# Minibinder variants against a lumazine-binding domain protein

The site on this lumazine-binding domain protein from Candidatus Hydrogenedentes posed a mixed chemical problem. Its strands and loops carried carboxylates, which are costly to take out of water, while a neighbouring helix and loop offered aromatic rings and backbone carbonyls. A 68-residue minibinder had to meet both surfaces with an N-terminal loop and two helices.

Target sequence: MKQAYYIAILSATVILFSGCATTGKGPSDEERIQMTLDQWSAGLVEQDMNKFLGTISESFKAGPAESKEALAEFIRQGIEAGYLDGAEVSREEAQYTLEESSCSVYPVDLMSNAGSVSVELRLTKEEGGWLVSGMEVDGL

Starting binder sequence: SRPRRPLNPEERRRERQRALERFRRAVEALKEEYRRNGGRMSGEERRELLEQIRRFEAFYELAQKFLA

All structures and binding outcomes here were computed, not measured. Each mutant was made from the incumbent, the best design up to that point, and its mutations were carried forward only if it replaced that design.

1. The R12Q/F23W mutant was predicted to be a looser binder than the starting design. On the binder's first helix, Arg12 had formed a salt bridge with target Glu120, and Phe23 had rested against target Tyr83. The mutant could not be placed reliably on the target. Lost charge and added bulk were both possible causes.

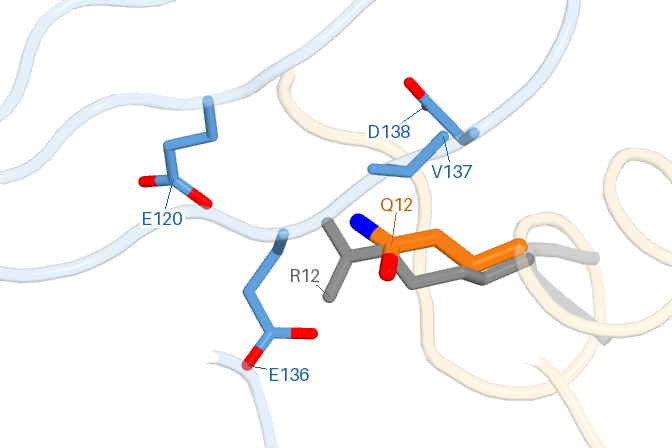
R12Q overlaid on the earlier pose, with the old side chain gray, the new one orange, and target Glu120, Glu136, Val137 and Asp138 blue. The close-ups each come from a single predicted structure, whose polar contacts are dashed; a bond that most other predictions lack is treated as absent in the text.

2. With F56N, predicted binding rose, and the mutant became the incumbent. Phe56, on the binder's second helix, had lain against target Ala81 and Tyr83. Asparagine instead hydrogen-bonded to that tyrosine, suggesting that a small polar group suited this spot better than a ring. Binder Arg5 also gained a backbone hydrogen bond to target Tyr106.

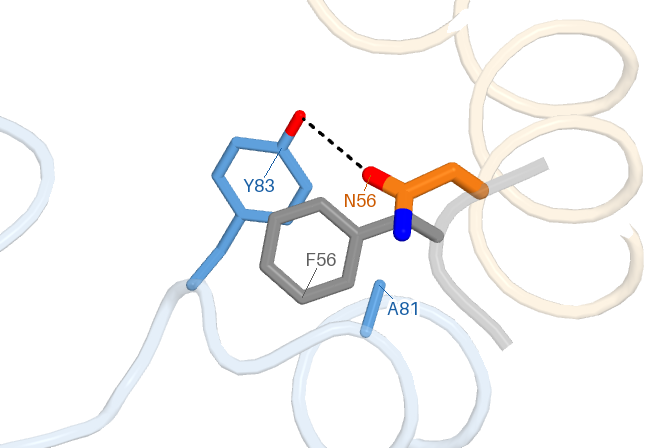
F56N beside target Ala81 and Tyr83.

3. When R54H was applied, modelled binding stayed about flat. Neither arginine nor histidine at this second-helix position made a lasting contact with the target, which probably explained why the charge mattered so little.

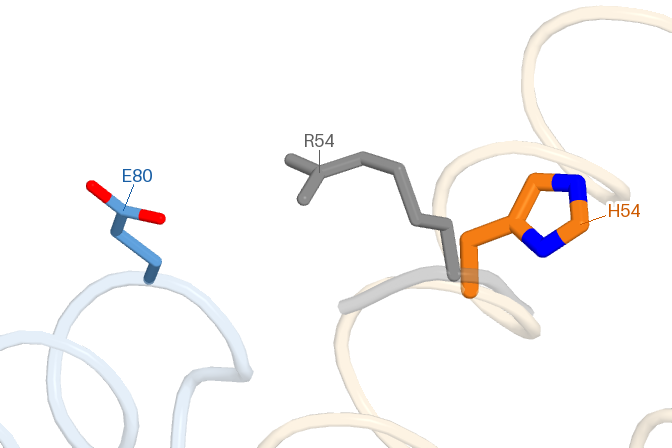
R54H shown with target Glu80.

4. The P3R/R12H mutant was computed to bind more loosely than the incumbent. Binder Pro3 had sat against target Gln95, which arginine only grazed. Binder His12 hydrogen-bonded to target Asp138 and the Val137 backbone, but lacked the salt bridges that the incumbent's Arg12 made with target Glu136 and Asp138. A mostly neutral ring may have served this acidic patch poorly, although neither mutation was tested alone.

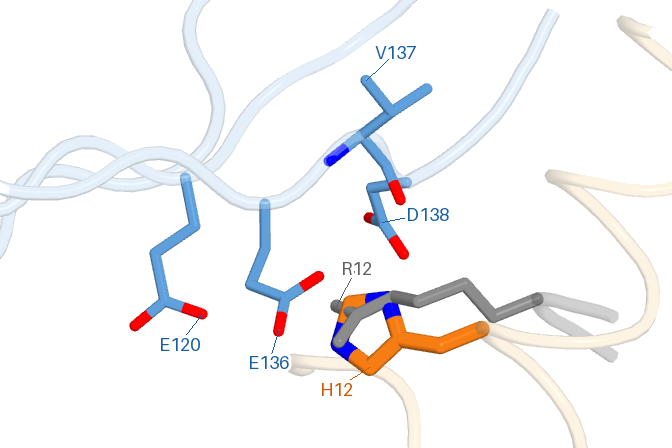
R12H with target Glu120, Glu136, Val137 and Asp138.

5. Given P3L, predicted binding stayed roughly level. Leucine leaned on target Gln95 as proline had, so this position in the binder's loop appeared not to need proline's rigid ring.

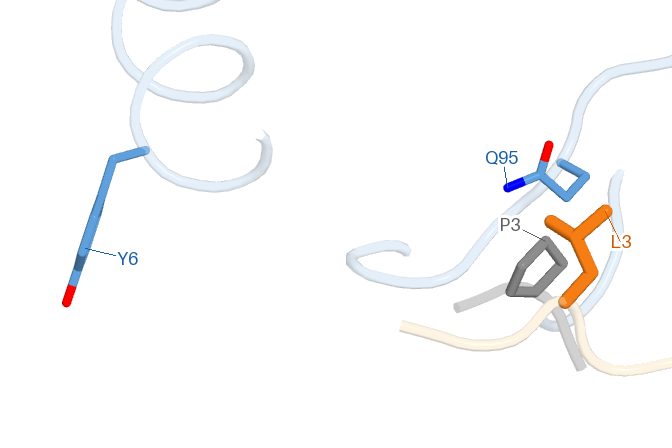
P3L with target Tyr6 and Gln95.

6. When R4K was introduced, predicted affinity went down. Arg4 in the binder's loop had formed salt bridges with target Glu93 and Asp109, lain against Pro107 and hydrogen-bonded to Ser118. Lysine held none of these contacts, and binder Arg5 lost its backbone bond to target Tyr106. Positive charge alone seemed insufficient, probably because arginine's broad guanidinium group can engage partners in several directions.

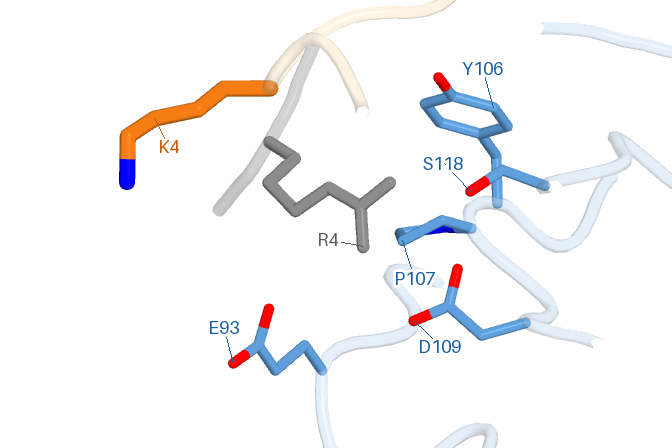
R4K with target Glu93, Tyr106, Pro107, Asp109 and Ser118.

7. The R4N mutant was modelled as a looser binder than the incumbent. The short, neutral asparagine only brushed target Glu93, Gln95, Tyr106 and Pro107. Binder Arg2 took over the hydrogen bond to target Ser118, but this apparently could not make up for the missing salt bridges.

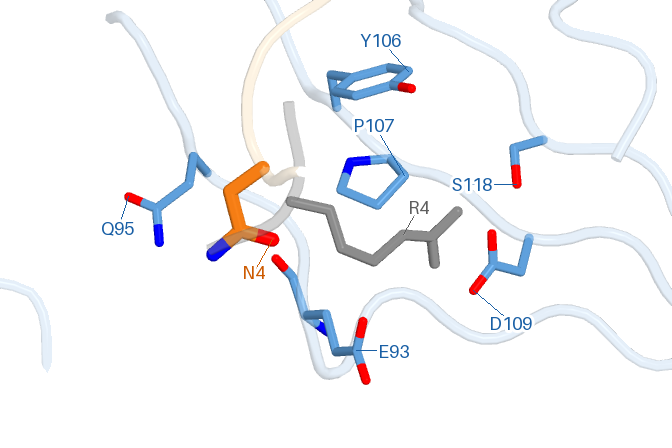
R4N with target Glu93, Gln95, Tyr106, Pro107, Asp109 and Ser118.

8. With L7F, computed binding dropped. Binder Leu7 had fitted against target Asp138, whereas phenylalanine found no stable partner. Despite new contacts elsewhere, binder Arg4 lost its hold on target Glu93, Pro107 and Asp109, suggesting that the larger ring unsettled the binder's loop.

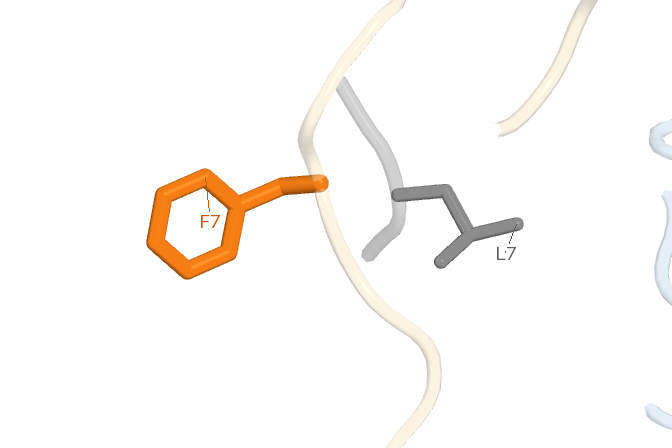
L7F, with the old binder overlaid on the new pose and no target residue near enough to draw.

9. When A26R was applied, predicted binding went up, giving a new incumbent. Ala26 on the binder's first helix had scarcely reached target Tyr83. Arginine lay against that ring and hydrogen-bonded to the backbone of target Ala81, to which binder Asn56 also switched its bond from target Tyr83. The longer reach apparently outweighed lost contacts with target Met135 and Val137.

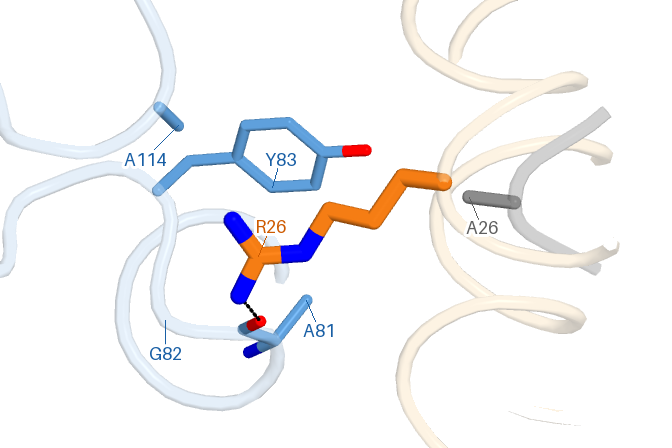
A26R with target Ala81, Gly82, Tyr83 and Ala114.

10. The L7V/R55A/A63L mutant was predicted to bind more loosely than the incumbent. Binder Val7 lost leucine's packing and backbone hydrogen bond with target Asp138. Binder Ala55 still touched target Glu80, and binder Leu63 met target Phe74 more fully than alanine had. The pose shifted, however, and binder Arg4 lost its salt bridges. No single mutation could be blamed.

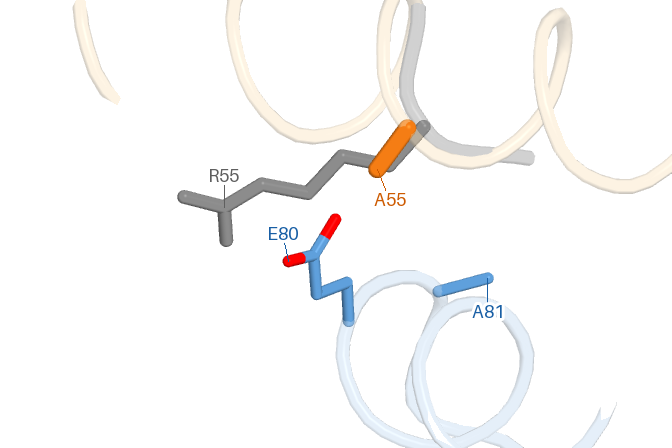
R55A with target Glu80 and Ala81.

11. Given E15G/F66W, modelled binding rose, and both mutations were carried forward. Binder Gly15 gave up glutamate's contact with target Gly139, while binder Arg18 gained a hydrogen bond to the backbone of target Leu140. Near the binder's C-terminus, Trp66 kept phenylalanine's contacts with target Ala65 and Phe74 and added Pro64 and Leu71. Either a broader ring or less negative charge near an acidic surface could have helped.

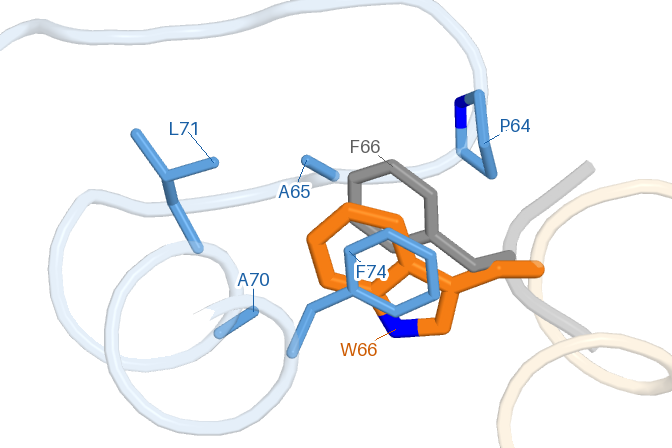
F66W with target Pro64, Ala65, Ala70, Leu71 and Phe74.

12. When A58K was introduced, expected binding went down. Lysine on the binder's second helix settled against target Gln77, which alanine had hardly reached. Although binder Arg22 gained a hydrogen bond to the backbone of target Ser116, binder Arg5, Leu7 and Arg18 lost theirs to the target. The cost may therefore have arisen away from the mutation.

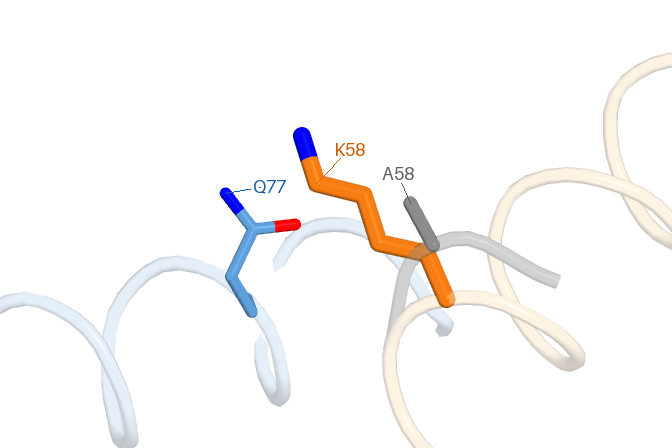
A58K beside target Gln77.

13. The R55K mutant was computed to be about as tight a binder as the incumbent. Both side chains rested on target Glu80, so one long, positive residue seemed able to stand in for the other here.

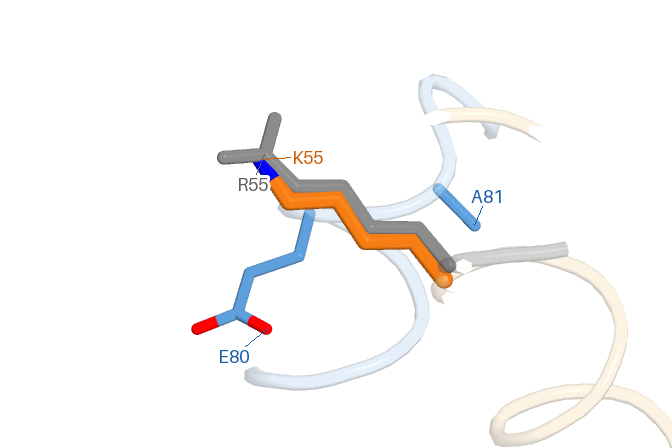
R55K with target Glu80 and Ala81.

14. With R5V/A19L/R55K, predicted binding rose, and this mutant became the incumbent. Binder Lys55 now formed a salt bridge with target Glu80. Binder Val5 lost the backbone bond to target Tyr106, and binder Leu19 traded alanine's contact with target Leu140 for glancing ones with Val117 and Val137. Since R55K alone had been neutral, the contacts did not clearly explain the gain.

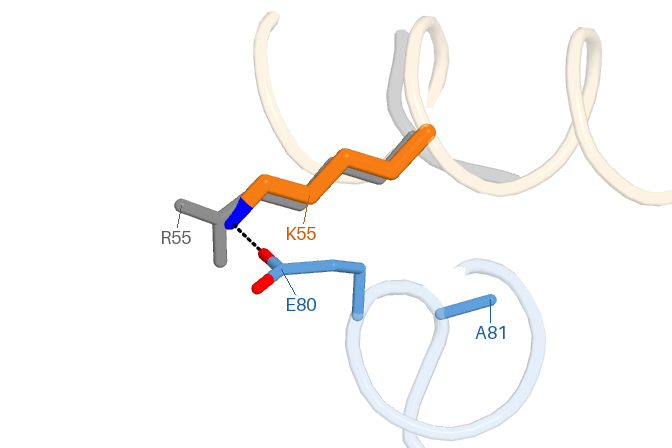
R55K in the triple mutant, with target Glu80 and Ala81.

15. When W66F was applied, modelled binding stayed about flat. Tryptophan had been touching target Pro64, Ala65, Glu66 and Ala70, while phenylalanine met target Ala62, Glu66, Ala70, Leu71, Phe74 and Met135. This largely nonpolar region seemed to accommodate either ring, and the incumbent kept Trp66.

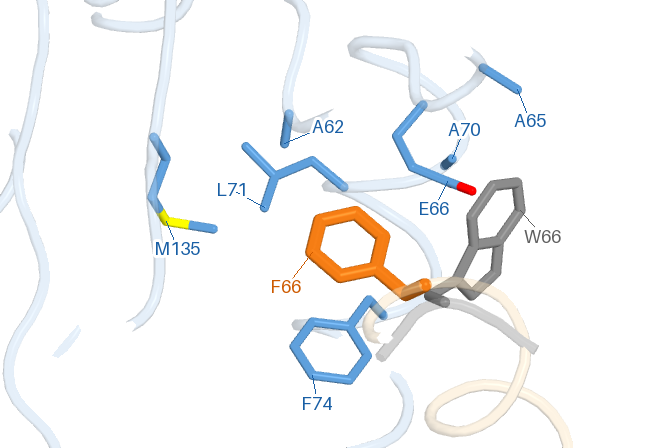
W66F with target Ala62, Ala65, Glu66, Ala70, Leu71, Phe74 and Met135.

16. The R12E mutant was predicted to be a looser binder than the incumbent. Binder Arg12 had formed salt bridges with target Glu120 and Asp138. Glutamate removed these and put a negative charge beside target Glu136. Binder Arg4 also lost its salt bridges, suggesting that the effects of the repulsion spread into the loop.

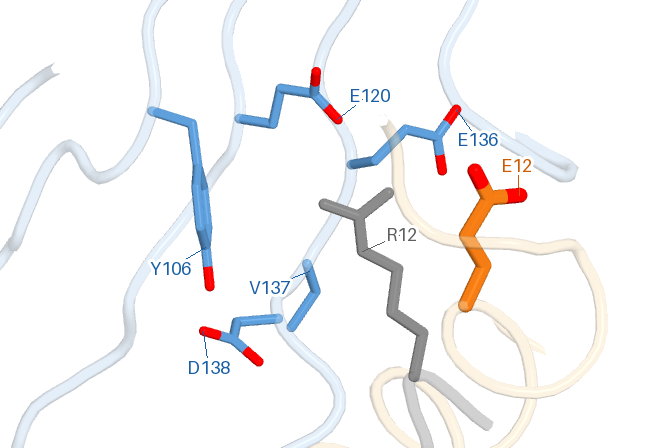
R12E with target Tyr106, Glu120, Glu136, Val137 and Asp138.

17. Given G15E, computed binding stayed roughly level. The restored glutamate lay against target Asp138 and Gly139, while binder Arg18 lost its bond to the backbone of target Leu140. These changes may have offset each other, and a negative charge at binder position 15 carried no evident net penalty.

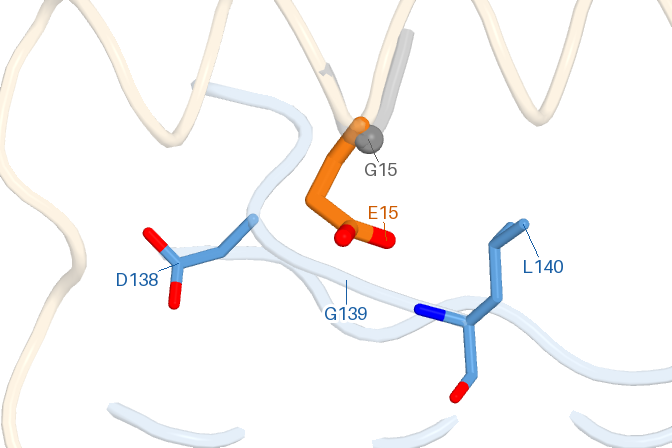
G15E with target Asp138, Gly139 and Leu140.

18. When R22L was introduced, predicted affinity went down. Arg22 on the binder's first helix had hydrogen-bonded to the backbone of target Ser116. Leucine's side chain could make no such bond and only skimmed target Tyr83, Ala114 and Gly115, apparently offering too little packing in exchange.

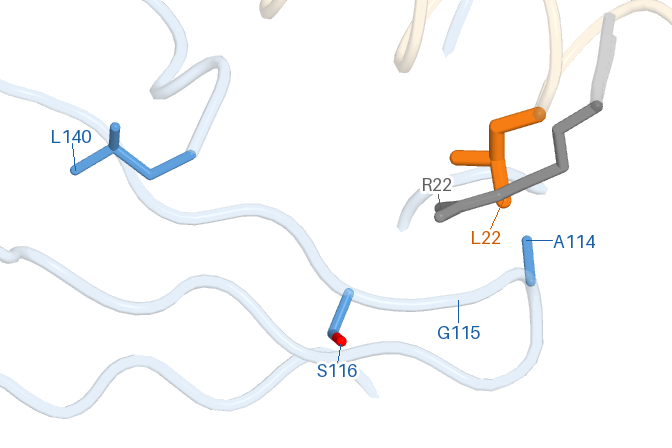
R22L with target Ala114, Gly115, Ser116 and Leu140.

19. The V5R/G15E/W66F mutant was modelled as binding about as tightly as the incumbent. Binder Arg5 regained its backbone bond to target Tyr106, and binder Glu15 replaced Arg18 in bonding to the backbone of target Leu140. Binder Phe66 again reached target Leu71, Phe74 and Met135. The starting residues thus seemed as suitable as their replacements in this background, leaving the earlier gain from E15G/F66W unexplained.

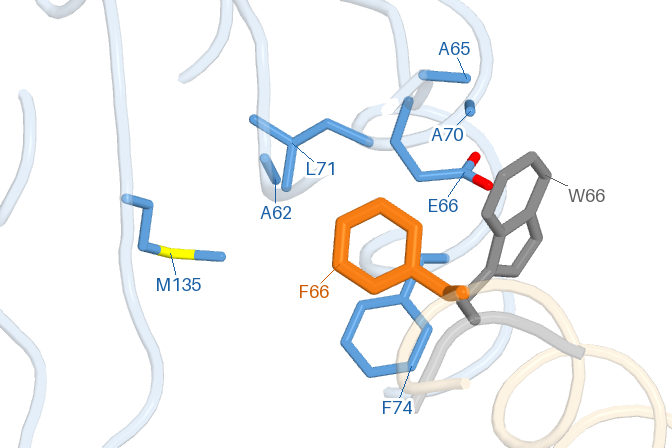
W66F in the triple mutant, with target Ala62, Ala65, Glu66, Ala70, Leu71, Phe74 and Met135.

The best design overall was mutant 14, which carried R5V/E15G/A19L/A26R/R55K/F56N/F66W relative to the start. It was predicted to bind far better than the starting design, and its interface was modelled with confidence.

Final binder sequence: SRPRVPLNPEERRRGRQRLLERFRRRVEALKEEYRRNGGRMSGEERRELLEQIRKNEAFYELAQKWLA

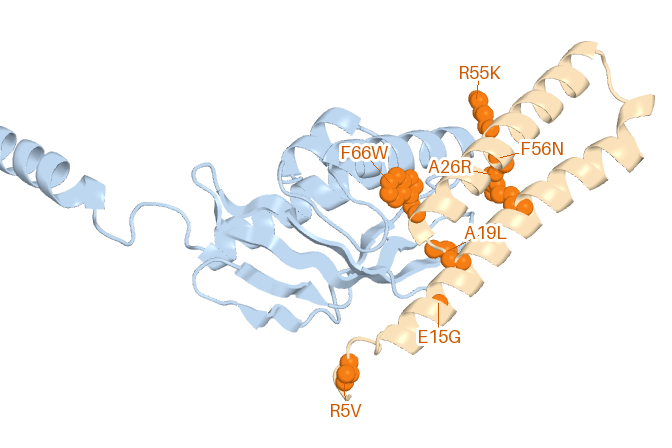
The final complex, with the target pale blue, the binder pale orange and side chains that differ from the start as orange spheres.

On the target's acidic surface, the predictions favored arginine at binder position 4, facing target Glu93 and Asp109, and at binder position 12, facing target Glu120 and Asp138. They also favored leucine at binder position 7, possibly because it kept the loop seated. Toward the target's backbone they preferred hydrogen-bond donors: binder Arg22 for target Ser116, and binder Arg26 and Asn56 for target Ala81.

The aromatic surface around target Phe74 and Tyr83 was covered by binder Phe23, Phe59 and Leu62, although none of these was varied alone. There was latitude for phenylalanine or tryptophan at binder position 66, arginine or lysine at 55, and the single substitutions tried at 3, 15 and 54. Binder Leu19 may have helped but was never isolated. The predictions disfavored replacing binder Arg4, even with lysine, and argued against an acid at binder position 12, phenylalanine at 7, leucine at 22 and lysine at 58.